Side-chain swaps in a minibinder against a mycobacterial DNA-binding protein

The target, a DNA-binding protein from Mycobacterium sp., poses a mixed chemical problem. Its strands offer backbone hydrogen bonds beside aromatic and charged side chains, and a proline-containing loop lies next to them. A binder has to cover the nonpolar surface while satisfying the polar groups it takes away from water.

Target sequence: MQKALAPEISTWPEENPQLIGSKCASCSAVVFPRQDRCPHCSAGGMSEVKLPRKGTLVAWTTQGFAPGAPYIGPAGKDFVPFGVGLVQLDDVVRVEARLTESDPEKLKWGMDVELTMIPFATDAEGNEIITFAFQPA

Starting 91-residue minibinder: RRVDIYVLDEDRRIVYREEDLDLDDLVASPITIDVPGLREFWLLIIVEDDDDVQVFRQKIFTDGEDYTITVYLDEDGDEISGSISFEFPFN

All structures here, and every call on whether binding rises, falls or holds, are computed rather than measured. Swaps are always in the binder, and each mutant is built on the running best.

The first mutant is Q58->E/F61->Y/S85->F. Binder Q58 hydrogen-bonds to target T61, F61 pairs backbones with target W60 and rests against it, and S85 grazes target E96. As a result of these swaps, predicted affinity is neither gained nor lost, and the starting design stays. E58 bonds to the target G64 backbone instead, Y61 adds target P104, and F85 leans on E96, while binder S81 loses a hydrogen bond. Gains and losses may cancel.

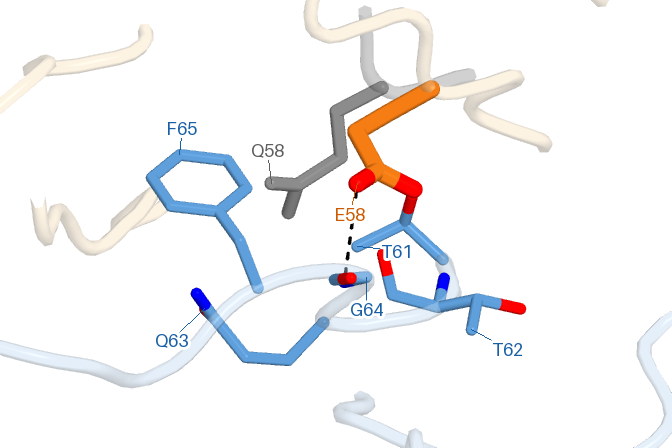
Q58->E beside target T61 to F65, with the old side chain gray, the new one orange and target residues blue. Dashes in these pictures mark polar contacts in a single prediction; a bond that most other predictions lack is treated as absent in the text.

F56->H changes a ring that lies against target F65. The predicted effect is that binding gets neither stronger nor weaker. Histidine keeps the contact, so a smaller, more polar ring seems adequate, but it is not carried forward.

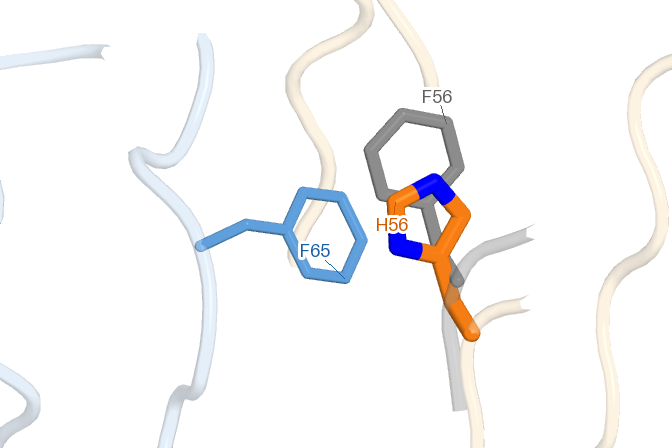
F56->H beside target F65.

F61->A/Y67->F/I84->M alters the partner of target W60, a tyrosine touching target L86 and R94, and an isoleucine skimming target T61, Q63 and E96. Carrying these swaps, the binder is predicted to bind worse than the running best. No reliable placement emerges. Losing the ring at 61 or the hydroxyl at 67 could be responsible.

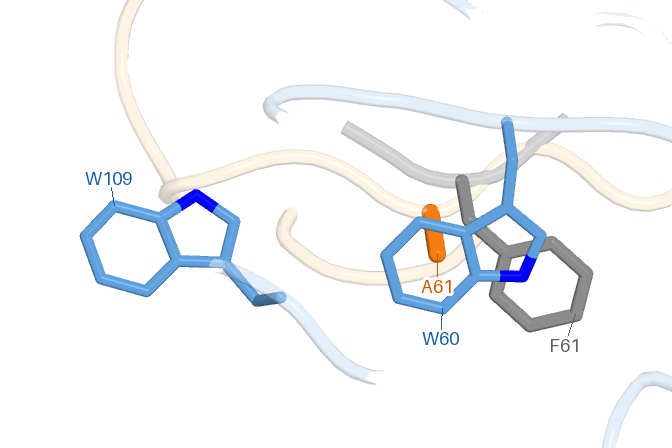
F61->A with target W60 and W109.

Q58->I/S85->P replaces the glutamine bonded to target T61 and the serine near target E96. Bottom line: poorer predicted binding. The complex cannot be modelled with confidence. Isoleucine has no side-chain hydrogen bonds to offer and proline lacks the backbone NH used in strand pairing, so either may hurt.

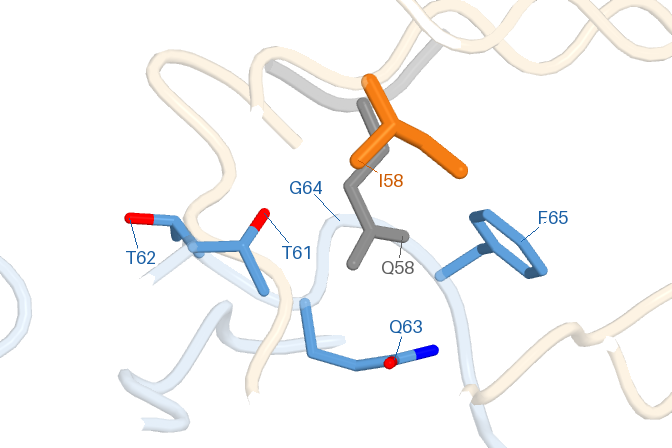
Q58->I laid onto the earlier pose, near target T61 to F65.

In F61->Y/S83->W/F88->Y, the old residues respectively touch target W60, brush Q63 and P67, and lie on L86 and R94. As a result of the swaps, predicted affinity is gained, and this becomes the running best. Y61 again adds target P104, W83 settles on P67, and Y88 keeps R94. Aromatic rings pack well against proline, which may explain the gain, though no swap is isolated.

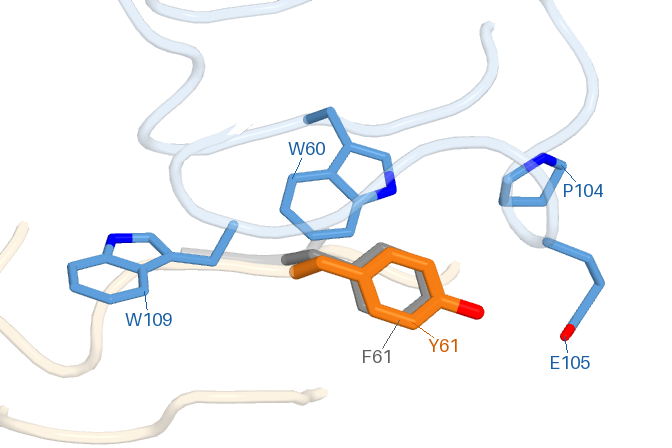
F61->Y among target W60, P104, E105 and W109.

Next is D63->Y/I80->G/S85->L. Binder D63 pairs backbones with target V58 and forms a salt bridge to R94, I80 has no lasting contact, and S85 now hydrogen-bonds to target E96. The expected effect is that binding gets much weaker. With no trustworthy pose, the lost polar side chains and a strand loosened by glycine are only suspects.

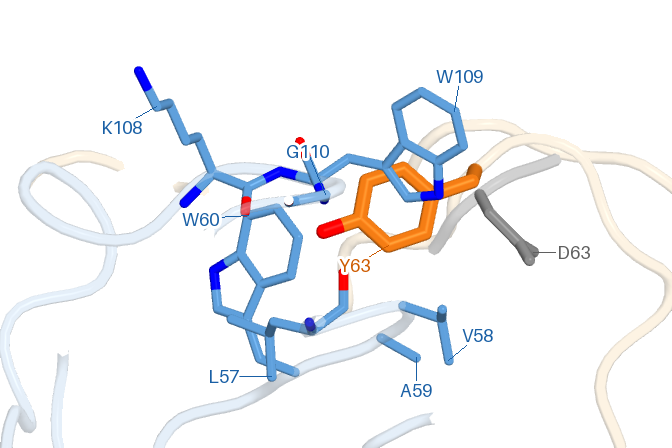
D63->Y laid onto the earlier pose, near target V58, W60 and W109.

S81->R/N91->L replaces a serine resting on target P67 and an asparagine bonded to the target V30 backbone. Carrying both, the binder is expected to bind better than the running best, and both are kept. R81 spreads across target A66, P67 and G68, and binder E79 gains a bond to the target G76 backbone. L91 has no steady partner in this model, so broader loop coverage is the likelier cause.

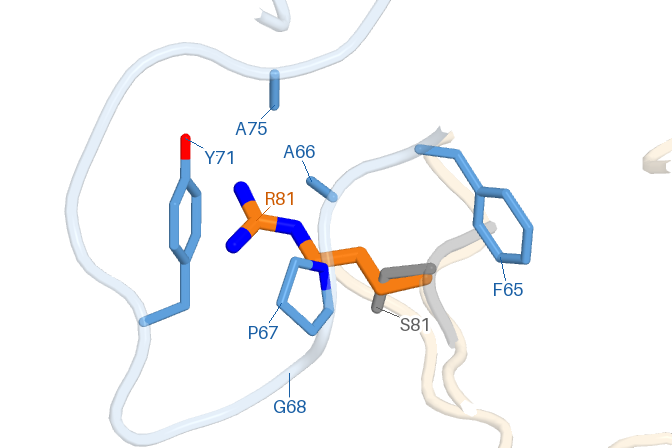
S81->R along target F65 to G68, Y71 and A75.

E79->D shortens the side chain that touches target A75 and bonds to G76. Bottom line: predicted binding is unaffected, and E79 stays. Aspartate loses the bond and hardly reaches A75, suggesting that these contacts contribute little.

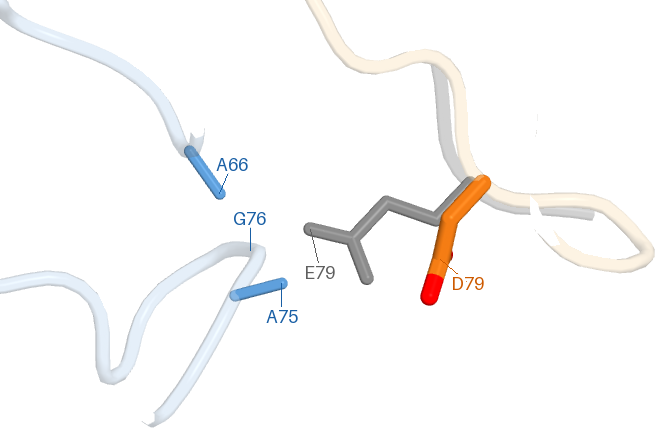
E79->D near target A66, A75 and G76.

I84->M changes a residue that only brushes target E96. Computed affinity is neither gained nor lost as a result, and I84 stays. Methionine remains marginal, near target T61 and E96. Elsewhere, binder R81 gains a hydrogen bond and G82 loses one, perhaps an even trade.

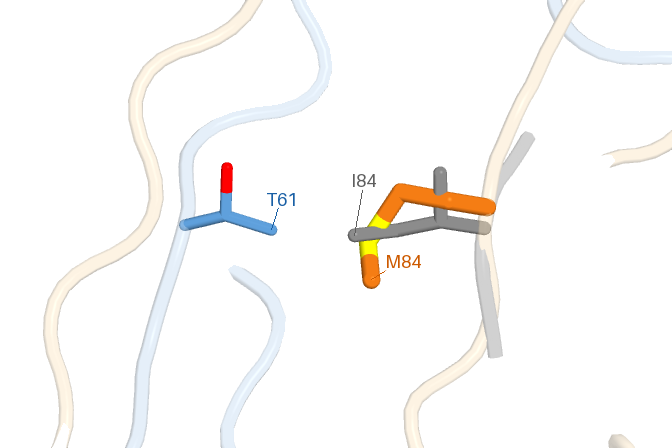
I84->M beside target T61.

G82->A adds a methyl group where the binder backbone bonds to target Q63 and A66. The predicted effect is that binding gets stronger, and the swap is kept. A82 gives up the A66 bond but holds Q63 and meets target F65, as binder Q58 now does too. The methyl plausibly helps bury that ring and stiffens the strand.

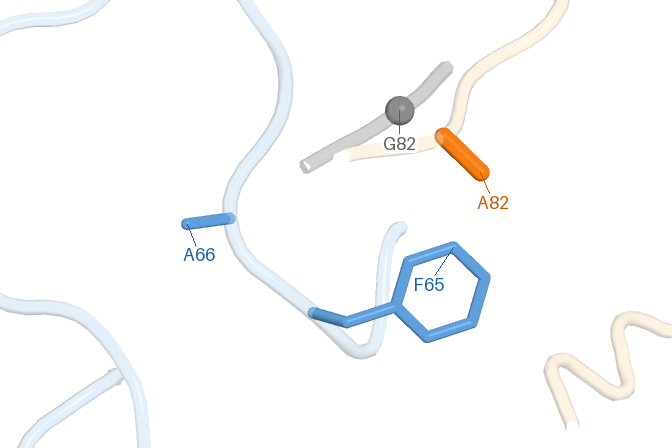
G82->A beside target F65 and A66.

E79->M/A82->E changes that alanine and a glutamate now only skimming target A75 and G76. Carrying the pair, the binder is predicted to bind far worse than the running best. M79 finds no stable contact, and binder positions 82 and 58 both lose target F65. A bulky, charged group probably fits badly beside the ring, though M79 may share the blame.

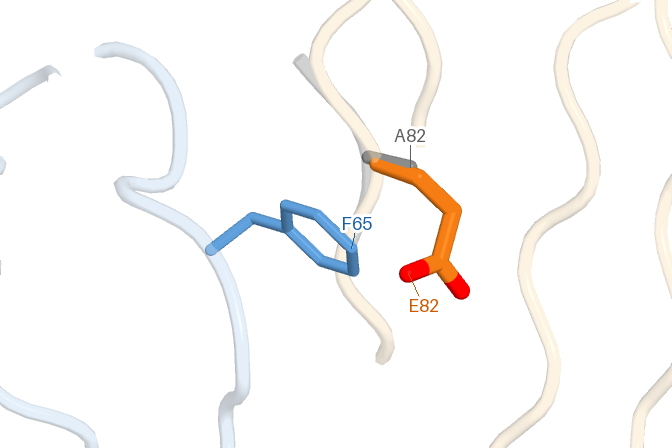
A82->E beside target F65.

E79->L alters the same lightly engaged glutamate alone. Bottom line: poorer modelled binding. L79 reaches target F65 in a shifted pose, and binder F56 and Q58 lose that ring. Leucine may compete for it, and new contacts, including a salt bridge from binder R81 to target E96, apparently fail to compensate.

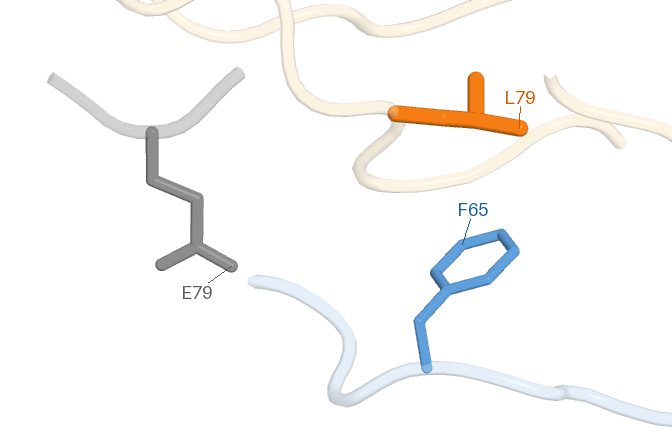
E79->L beside target F65, with the old binder laid onto the new pose.

F56->P/Q58->R replaces two partners of target F65, the second also bonded to target T61. As a result, much predicted affinity is lost. P56 still touches F65, but R58 makes only glancing contacts and binder R81 leaves target A66 and P67. Proline may distort the strand, and arginine may be too long for glutamine's place.

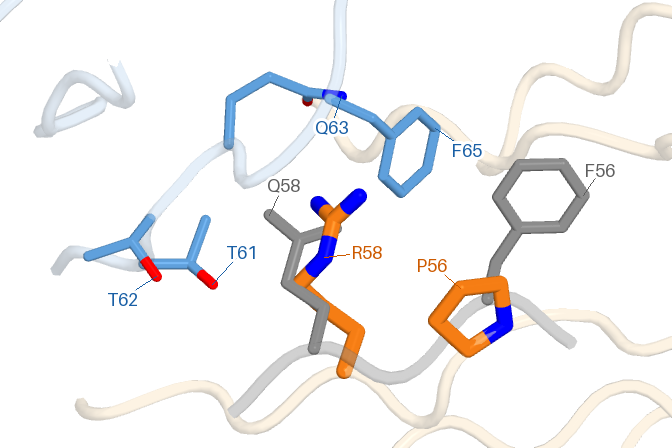
F56->P/Q58->R with target T61, T62, Q63 and F65.

In F56->V/R57->N/E79->N, binder F56 lies on target F65, R57 grazes it, and E79 skims target A75 and G76. The computed effect is that binding gets far weaker. V56 keeps F65, N57 has no steady contact and N79 stays peripheral, while binder Q58 and F86 lose packing on target T61 and E96 respectively. These modest changes do not fully explain the drop.

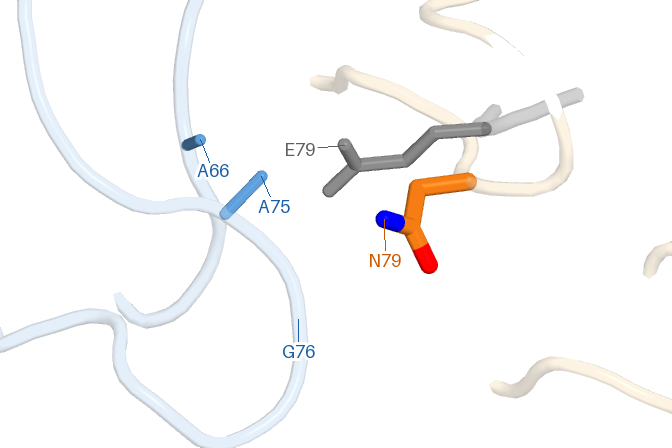
E79->N near target A66, A75 and G76.

K59->R changes a residue that bonds to target T61 through its backbone. Carrying it, the binder is expected to bind like the running best, so K59 stays. The bond persists, presumably indifferent to which basic side chain is attached.

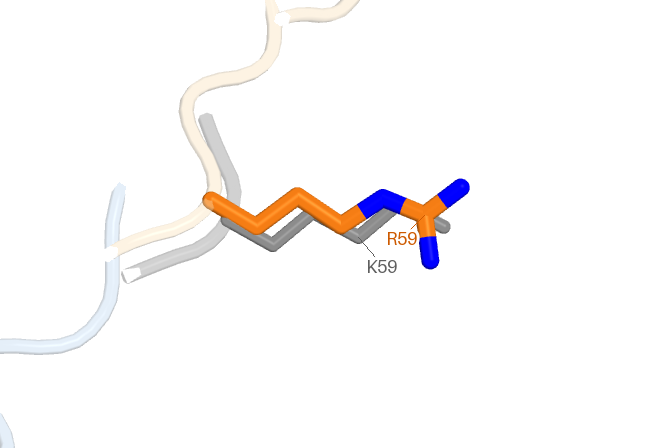
K59->R, with no target residue near enough to draw.

Y61->N/W83->D replaces one ring lying on target W60 and P104 and another on target P67 and G68. Bottom line: much poorer predicted binding. No dependable pose is found. Small polar groups probably cannot cover these surfaces, although the two effects are not separated.

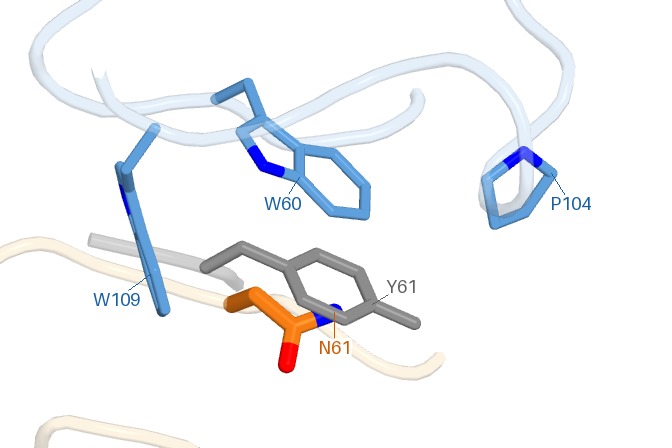
Y61->N with target W60, P104 and W109.

W83->Y/Y88->D changes the same tryptophan and the tyrosine against target R94. As a result, computed affinity is neither gained nor lost, and neither swap is kept. Y83 holds target P67, adds Q63 and hydrogen-bonds to E96, while D88 disengages. Either the ring at 88 is dispensable or the new contacts offset its loss.

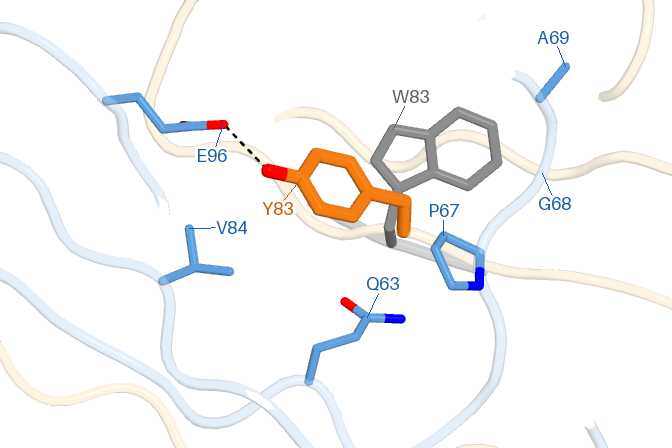
W83->Y among target Q63, P67, G68 and E96.

R57->K/D63->E alters an arginine grazing target F65 and the aspartate that pairs backbones with target V58 and touches W109. The expected effect is that binding gets stronger, and both are carried forward. K57 stays marginal, while E63 trades V58 for target W60 and keeps W109. Binder E65 gains a salt bridge to target R94, binder Y67 bonds to the V58 backbone, and binder I60 meets target T61. This rearrangement suggests E63 matters more, but it is not tested alone.

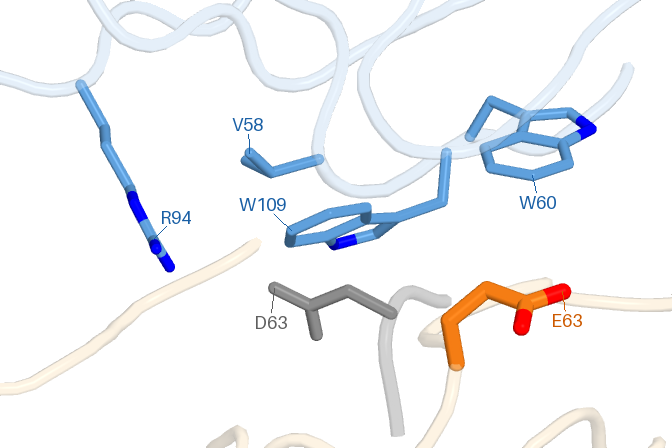
D63->E among target V58, W60, R94 and W109.

E79->D/R81->E changes the glutamate near target A75 and the arginine that spans target A66 to G68 and bonds to the P67 backbone. Carrying these, the binder is predicted to bind far worse than the running best. D79 loses contact, E81 retains only packing on P67, and binder F90 leaves target P39 and H40. Since E79->D alone was neutral earlier, the likelier cause is glutamate at 81, which lacks arginine's reach and hydrogen-bond donors.

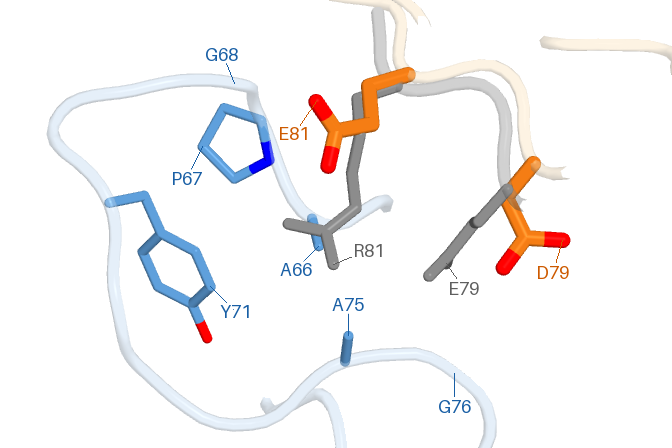
E79->D/R81->E along target A66 to G68, Y71, A75 and G76.

The overall best carries R57->K/F61->Y/D63->E/S81->R/G82->A/S83->W/F88->Y/N91->L. It is predicted to bind far better than the start, with a confidently modelled interface.

Final sequence: RRVDIYVLDEDRRIVYREEDLDLDDLVASPITIDVPGLREFWLLIIVEDDDDVQVFKQKIYTEGEDYTITVYLDEDGDEIRAWISFEYPFL

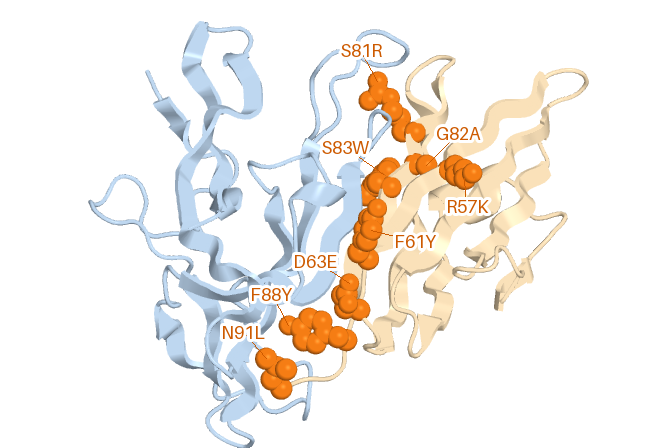
The final complex, with the target pale blue, the binder pale orange and side chains that differ from the start as orange spheres.

The predictions favor a binder whose backbone at 59 and 61 bonds to target T61 and W60, with an aromatic ring at 61 and glutamine at 58. Around target F65 they favor a ring at binder 56 and alanine at 82, and along the target P67 loop, arginine at 81 and an aromatic at 83. In the best model, binder E63 lies against target W60 and W109, binder E65, Y67 and Y88 engage target R94, and binder F86, F90 and L91 extend the nonpolar packing. The predictions disfavor leucine at 79 and, on the less certain evidence of combined swaps, proline in the contacting strands, small residues at 61, tyrosine at 63, and acidic side chains at binder 81 to 83.